Scientist: The target is the damage-inducible protein DinB from Acidobacteriota, with this sequence: MEIESFVSNWNRIHKQTARVLQAAPADKLEWQPAVGMFTLRQLITHIPQAELMIARSALAGSMQKADLDLSNAGVEEIVNAFDRNHAELAEEVSKLTPEQVDEEVEAFGHKMPRRVLLRVMTEHEIHHRGQLFTYLRLAGVEPPNIY

The starting nanobody, numbered sequentially like the target, is: EVQLQASGGGLVQAGGSLRLSCAASGRTDGIYVMAWFRQAPGKEREFVTAINRKGVPLSYTDSVKGRFTISRDNAKNTVYLEMNSLKPEDTAVYYCATGTDLISEIDLWLPEAYYWGQGTQVTVSS

Predicted starting complex, target first:
């Protein structure tokens, strides 16, 4: 993994995800498409919370807390936290050496190279961003063009 | 609202066995994944194993593979954890949790993706 290429791609993914998050209708945050699914609030808070936990765990090489309380936040506050956390995390990740990128880490009950956990982080964001597109359609919102 | 009640913890010698159970009640029709997590003293709550609504185990943390078995009885809305060959490092509070059908494979590991029940203490003496 070339860390500069990874961070460049992660920045692109982040900008796209942030645009989709910003489109969430504030008056529908407690809505859910069906019983057993995230509410819209849970989905848009899960994305930045999960990223923070996964990224910090990858950087530390061990399981870390994501102490980010967005439970009562509005959409703008959620996006602002997502942007601030990304900027800080991306700067830290950009400093990883090739040796550190390949180093084994242990988090979430598994051992893997740091690069694998970083890749999992971006895959998770894209997965839930796609889910959020569907939520927006169901909520009567046209999702933004991110391509 | 879902209510989760975990039981079956206790004190056991290394090499011994325990069976934990977790009964779900209330609004259970939205339960797609049931999972076990554990929290050892001074550590963060970590994923142990999960099972889907068809009773297929989804994942086991590396340290318990081959020793722990998750199973599910959908008629009783109950999940079980059979713990064999117990080690002192298995000492923890064990929590059961339930999750949605929107959980990606990575979300199985993430505590915030779940609704939580009360824990049960497992203590393994050497």
């Amino acid at each position: 993994m070339e860390i500069e290429s990874f961070v460049s791609n992660w920045n692109r993914i982040h900008k796209q995800t942030a645009r989709v998050l910003q489109a969430a209708p504030a008056d529908k945050l407690e809505w859910q498409p069906a019983v057993g699914m995230f509410t819209l609030r849970q989905l848009i808070t899960h994305i930045p919370q999960a990223e923070l936990m996964i990224a910090r765990s990858a950087l530390a090489g061990s399981m870390q807390k994501a102490d980010l309380d967005l439970s009562n936040a509005g959409v703008e506050e959620i996006v602002n936290a997502f942007d601030r956390n990304h900027a800080e995390l991306a700067e830290e990740v950009s400093k990883l050496t090739p040796e550190q990128v390949d180093e084994e880490v242990e988090a979430f009950g598994h051992k893997m190279p740091r690069r694998v956990l970083l890749r999992v982080m971006t895959e998770h964001e894209i997965h839930h961003r796609g889910q959020l597109f569907t939520y927006l359609r169901l909520a009567g919102v046209e999702p933004p063009n991110i391509y | 609202e879902v209510q989760l009640q975990a039981s079956g913890g206790g004190l056991v010698q290394a090499g011994g066995s325990l069976r934990l159970s977790c009964a779900a009640s209330g609004r259970t029709d939205g339960i797609y994944v049931m999972a076990w997590f554990r929290q050892a003293p001074g550590k963060e709550r970590e994923f142990v194993t999960a099972i889907n609504r068809k009773g297929v185990p989804l994942s086991y943390t590396d340290s318990v593979k081959g020793r722990f078995t998750i199973s599910r009885d959908n008629a009783k809305n109950t999940v079980y954890l059979e713990m064999n060959s117990l080690k002192p490092e298995d000492t923890a509070v064990y929590y059961c949790a339930t999750g949605t059908d929107l959980i990606s494979e990575i979300d199985l590991w993430l505590p915030e993706a779940y609704y939580w029940g009360q824990g049960t203490q497992v203590t393994v003496s050497s």

Colleague: Every structure and outcome here is a prediction, and none rests on measurement.

Scientist: How does a nanobody mutant with threonine in place of Ser104 and leucine in place of Ala113 rank against the start?

Colleague: Above it in predicted binding, so it becomes our template for further mutations. Neither old CDR3 residue had a steady contact. Thr104 now rests against the target's His124 and His127, and Leu113 against its Phe38. The added nonpolar bulk plausibly reaches those rings, though either mutation could carry the gain.

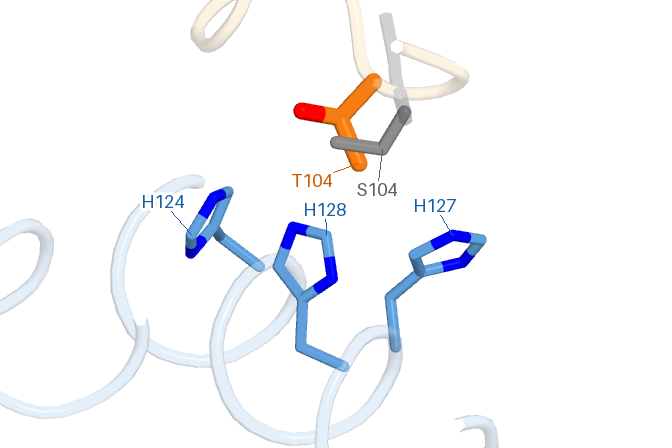
Threonine in place of Ser104 near target His124, His127 and His128, with the old side chain gray, the new one orange and target residues blue. Here and below, any dashes link polar atoms that lie close in one sampled model; a bond that most other predictions lack is treated as absent in the text.

Scientist: What's the outcome of phenylalanine in place of Ser59 and tyrosine in place of Asp107?

Colleague: A large predicted reduction, with no reliable binding arrangement. Ser59 only grazed the target's His110, but Asp107 hydrogen-bonded to its His46, His124 and His128. A compact carboxylate suits that histidine cluster, so swapping it for a bulky ring is the likelier cause.

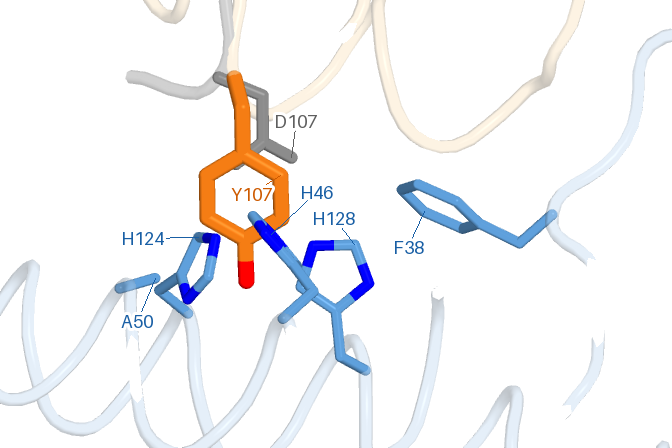
Tyrosine in place of Asp107, overlaid on the template's pose near target His46, His124 and His128.

Scientist: Are phenylalanine in place of Tyr32, tyrosine for Ser59, glutamine for Trp109 and phenylalanine for Leu113 worth it?

Colleague: Probably not; predicted binding falls sharply, and no convincing complex forms. Trp109 lay against the target's Phe108 and Gly109, Tyr32 against its Gly36, and Leu113 against its Phe38. Glutamine removes a broad aromatic face, which may matter, but no mutation is isolated.

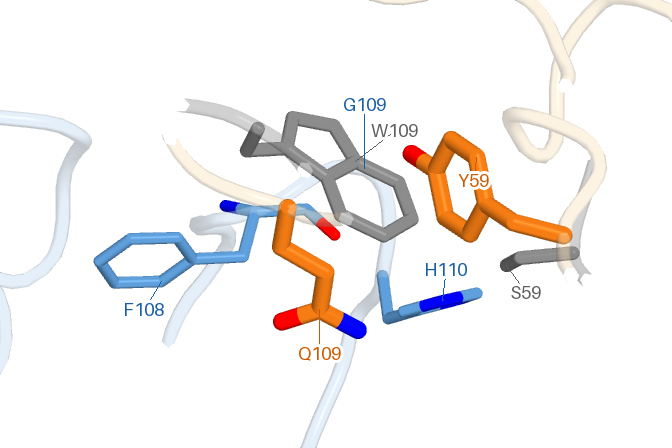
Glutamine in place of Trp109 and tyrosine in place of Ser59, overlaid on the template's pose near target Phe108, Gly109 and His110.

Scientist: Describe binding with methionine in place of Gly30, valine for Tyr32, alanine for Leu110 and isoleucine for Leu113.

Colleague: It is predicted to be far weaker, without a trustworthy pose. Alanine probably cannot reach the target's Met53 as Leu110 did. The other mutations also alter residues beside its Val35, Gly36 and Phe38, so the damage may be shared.

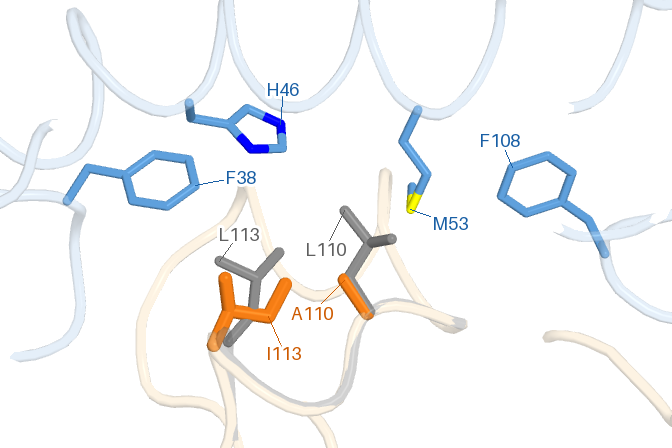
Alanine in place of Leu110 and isoleucine in place of Leu113, overlaid on the template's pose near target Phe38 and Met53.

Scientist: With glutamine in place of Thr104, histidine for Ile106, serine for Asp107 and glutamine for Leu113, should we expect improvement?

Colleague: No, expect a steep decline, with no dependable placement. Ile106 nestled among the target's Ile54, Phe108 and His124. Making it and Leu113 polar, while removing the carboxylate at 107, plausibly undermines both packing and hydrogen bonding.

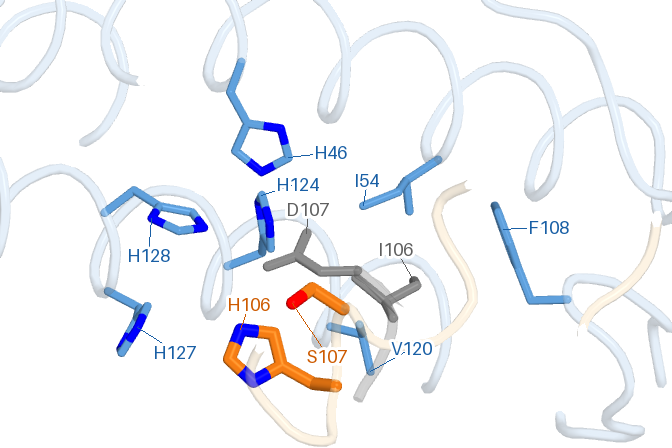
Histidine in place of Ile106 and serine in place of Asp107, near target His46, Ile54, Phe108, His124 and His128.

Scientist: Where does lysine in place of Gly30, with methionine in place of Leu110, rank?

Colleague: Far below the template in predicted binding, and its position is uncertain. Gly30 only brushed the target's Val35 and Gly36, and methionine is greasy like the leucine that met its Met53. Those contacts don't explain so large a drop.

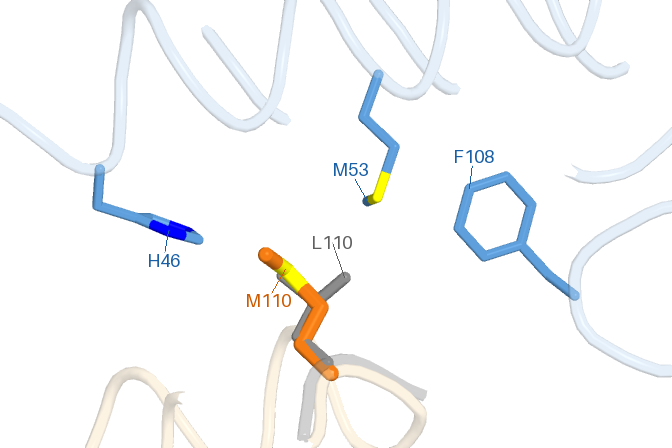
Methionine in place of Leu110, overlaid on the template's pose near target His46, Met53 and Phe108.

Scientist: What comes of tyrosine in place of Asp29, asparagine for Lys54, leucine for Ile103 and phenylalanine for Leu110?

Colleague: A predicted improvement, and this mutant becomes the template. Where Leu110 met only the target's Met53, Phe110 also touches its His46, Ala50 and Phe108, suggesting that a ring fills this space better. Tyr29 makes fuller contact with target Val35, and residue 103 switches from target His127 to Phe38. Position 54 has no steady contact either way. Some contacts elsewhere are lost, and the credit can't be divided.

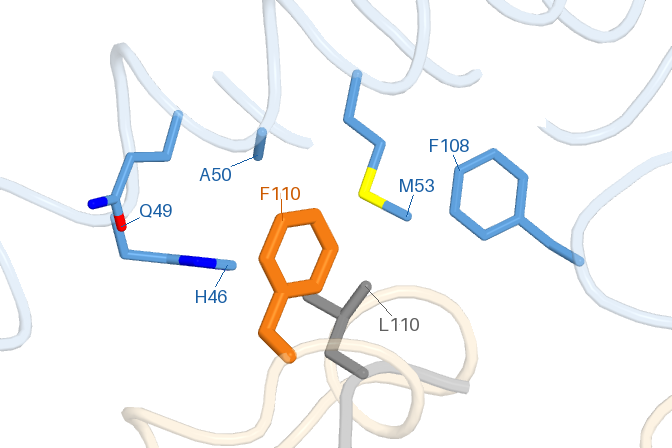
Phenylalanine in place of Leu110, near target His46, Ala50, Met53 and Phe108.

Scientist: Is it worth putting serine in place of Thr100, proline for Leu102, aspartate for Glu105 and alanine for Ile106?

Colleague: Probably not; computed binding drops greatly and the nanobody shifts. Ala106 hardly reaches the target's Val120 and His124, and leaves its Ile54 and Phe108. Pro102 loses target Met37 and Phe38, and the shorter Asp105 loses a hydrogen bond to target His110. Ser100's new hydrogen bond to the target's Gly36 backbone apparently cannot compensate.

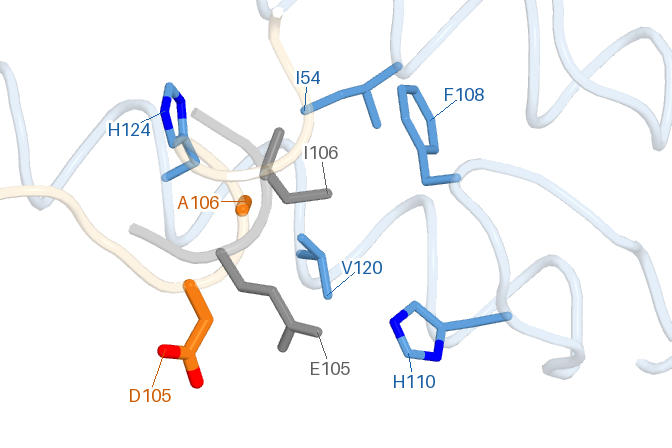
Alanine in place of Ile106 and aspartate in place of Glu105, near target Ile54, Phe108, His110, Val120 and His124.

Scientist: How does the mutant with tyrosine in place of Thr104 and leucine in place of Ile106 bind?

Colleague: More weakly than the template, in the model. Tyr104 keeps the target's His124 and His127. Leu106 keeps its Ile54 and Phe108 but loses Val120 and His124, hinting that isoleucine's branching fits better. Contacts with target Val35, Met37 and Phe38 also slip.

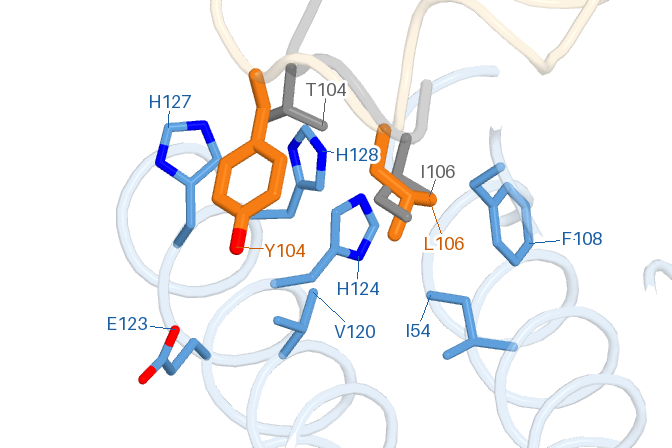
Leucine in place of Ile106 and tyrosine in place of Thr104, near target Ile54, Phe108, Val120, His124 and His127.

Scientist: Would tyrosine in place of Thr100, serine for Glu105, methionine for Ile106 and tyrosine for Phe110 improve things?

Colleague: No, expect a major decline, with no credible docking. Tyr110 could push a hydroxyl into the largely nonpolar space by the target's Ala50 and Met53, and Ser105 may be too short for its His110. With positions 100 and 106 also changed, these remain guesses.

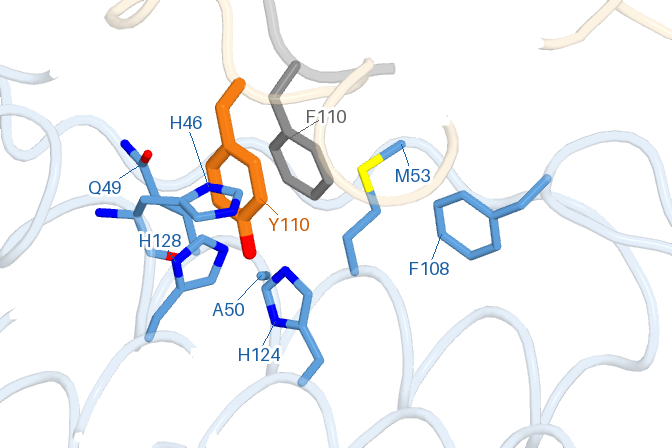
Tyrosine in place of Phe110, overlaid on the template's pose near target His46, Ala50, Met53 and Phe108.

Scientist: How should arginine in place of Leu103 and tryptophan in place of Ile106 be ranked?

Colleague: Far below the template for predicted binding. Arg103 leaves the target's Phe38 for His127. Trp106 gains target His110 and Met112 but loses Ile54, while contacts with target Val35 and Met37 disappear. The larger ring may displace the loop, so touching more residues need not help.

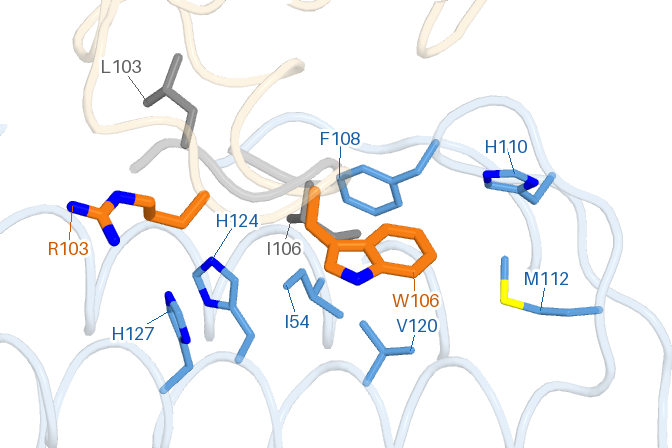
Tryptophan in place of Ile106 and arginine in place of Leu103, near target Ile54, His110, Met112 and His127.

Scientist: What's the result of tryptophan in place of Leu103 and methionine in place of Phe110?

Colleague: A reduction in predicted binding. Trp103 loses the target's Phe38 and finds no steady substitute. Met110 retains target His46, Ala50 and Met53 but misses Phe108, so methionine can occupy this site, though perhaps less fully than a ring.

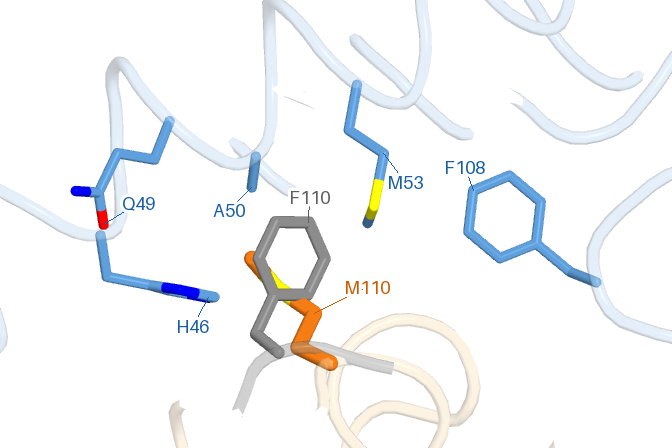
Methionine in place of Phe110, near target His46, Ala50, Met53 and Phe108.

Scientist: And tyrosine in place of Leu103 with alanine in place of Phe110, is that worthwhile?

Colleague: Probably not; expected binding falls steeply, and no pose is well supported. Alanine would leave a gap beside the target's Met53 and Phe108, and tyrosine may disturb the contact with its Phe38. Both mutants with Ala110 fare badly, although neither isolates it.

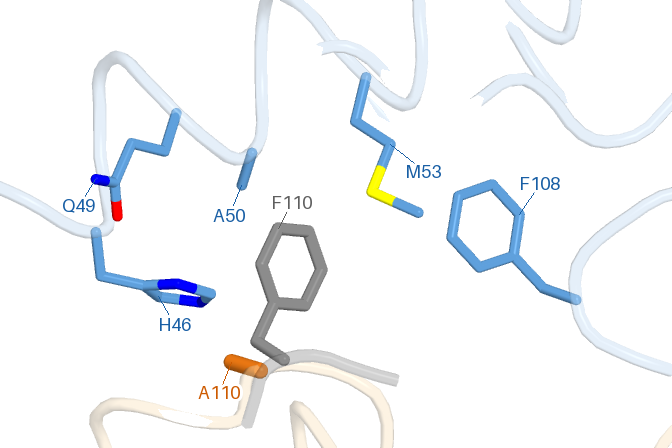
Alanine in place of Phe110, overlaid on the template's pose near target His46, Ala50, Met53 and Phe108.

Scientist: Describe binding with arginine in place of Leu102 and glutamate in place of Ile106.

Colleague: It is modelled as much weaker. Arg102 loses the target's Met37 and Phe38, while Glu106 keeps only its Val120. Both patches are hydrophobic, and probably offer little to repay a charged group for shedding water.

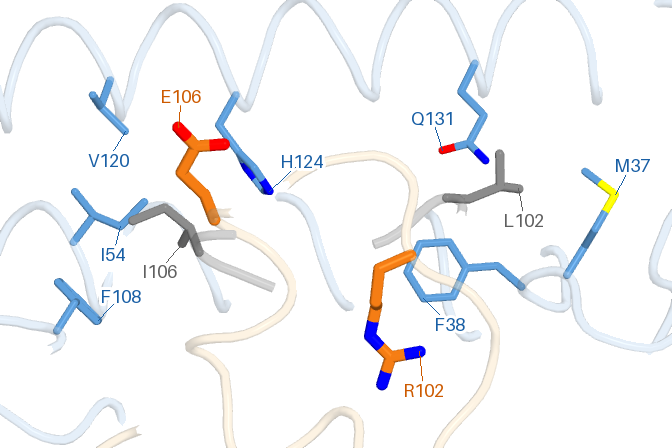
Glutamate in place of Ile106 and arginine in place of Leu102, near target Met37, Phe38, Ile54 and Val120.

Scientist: Should glutamine in place of Asp107 and leucine in place of Phe110 help?

Colleague: No, expect a large decline and an unresolved binding mode. Leucine served at 110 in earlier templates, so suspicion falls mainly on glutamine. It is longer than aspartate and uncharged, and may be unable to reproduce the bonds to the target's His46, His124 and His128.

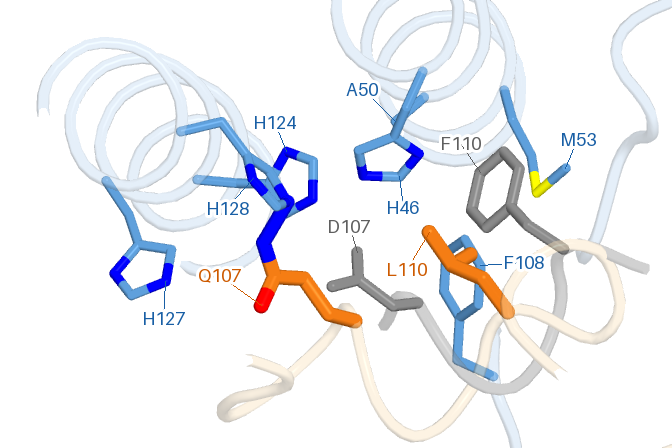
Leucine in place of Phe110 and glutamine in place of Asp107, overlaid on the template's pose near target His46, Met53, His124 and His128.

Scientist: Where would glycine in place of Thr100 and tyrosine in place of Trp109 rank?

Colleague: Above the template in predicted binding, so both are carried forward. Tyr109 preserves tryptophan's contacts with the target's Met63, Phe108 and Gly109, and adds a hydrogen bond to that Phe108's backbone. Gly100 gives up threonine's packing against target Gly36 and Met37, but the nanobody's Asp101 now bonds backbone to backbone with Gly36, perhaps because the loop can bend more freely. Its Glu44 also regains a salt bridge with target Lys65. Either mutation could be responsible.

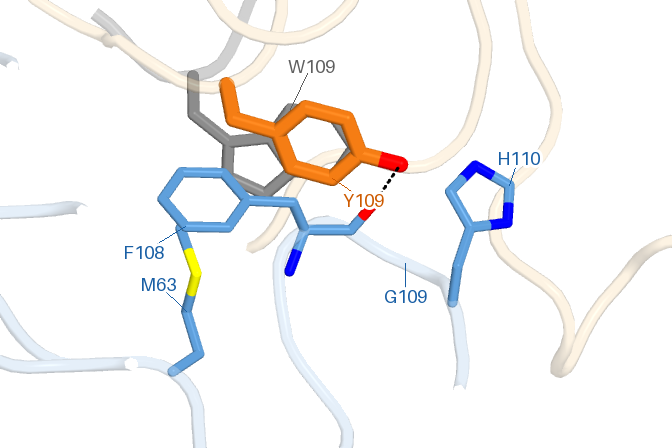
Tyrosine in place of Trp109, near target Met63, Phe108 and Gly109.

Scientist: What's the effect of serine in place of Gly30 and valine in place of Ile31?

Colleague: No meaningful shift is predicted, so the template stays. Ser30 skims the target's Val35 and Gly36 as glycine did, and position 31 still has no steady contact.

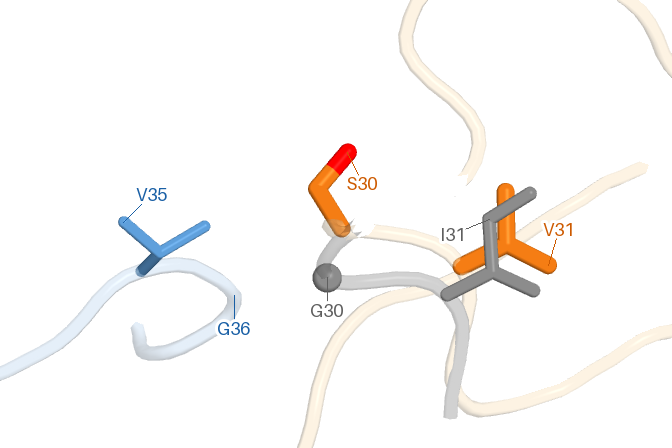
Serine in place of Gly30 and valine in place of Ile31, near target Val35 and Gly36.

Scientist: Which design is best overall?

Colleague: The one carrying Tyr29, Asn54, Gly100, Leu103, Thr104, Tyr109, Phe110 and Leu113. It is predicted to bind far better than the start, with a confidently modelled interface. Its sequence is: EVQLQASGGGLVQAGGSLRLSCAASGRTYGIYVMAWFRQAPGKEREFVTAINRNGVPLSYTDSVKGRFTISRDNAKNTVYLEMNSLKPEDTAVYYCATGGDLLTEIDLYFPELYYWGQGTQVTVSS

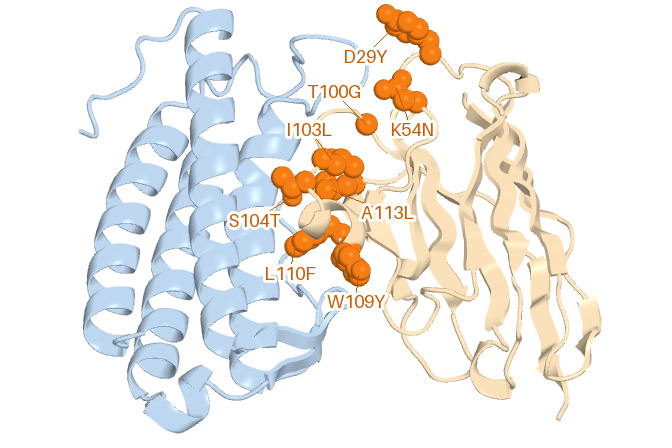
The final complex, with the target pale blue, the nanobody pale orange and side chains that differ from the start as orange spheres.

Scientist: What does this target want from a binder?

Colleague: The predictions favor a CDR3 with aspartate at 107, bonded to the target's His46, His124 and His128, and well-fitted nonpolar side chains around it. That means isoleucine at 106 against target Ile54, Phe108 and Val120, phenylalanine at 110 against target Ala50 and Met53, and an aromatic at 109 along target Phe108 and Gly109. Leucines at 102, 103 and 113 cover the target's Met37 and Phe38. The best design also has threonine at 104 beside target His124 and His127, glycine at 100, and tyrosine at 29 against target Val35.

The predictions argue against replacing Asp107, changing Ile106 even to leucine, shrinking residue 110, or putting charge at 102, 103 or 106. Since the mutations always come in groups, each preference is an inference.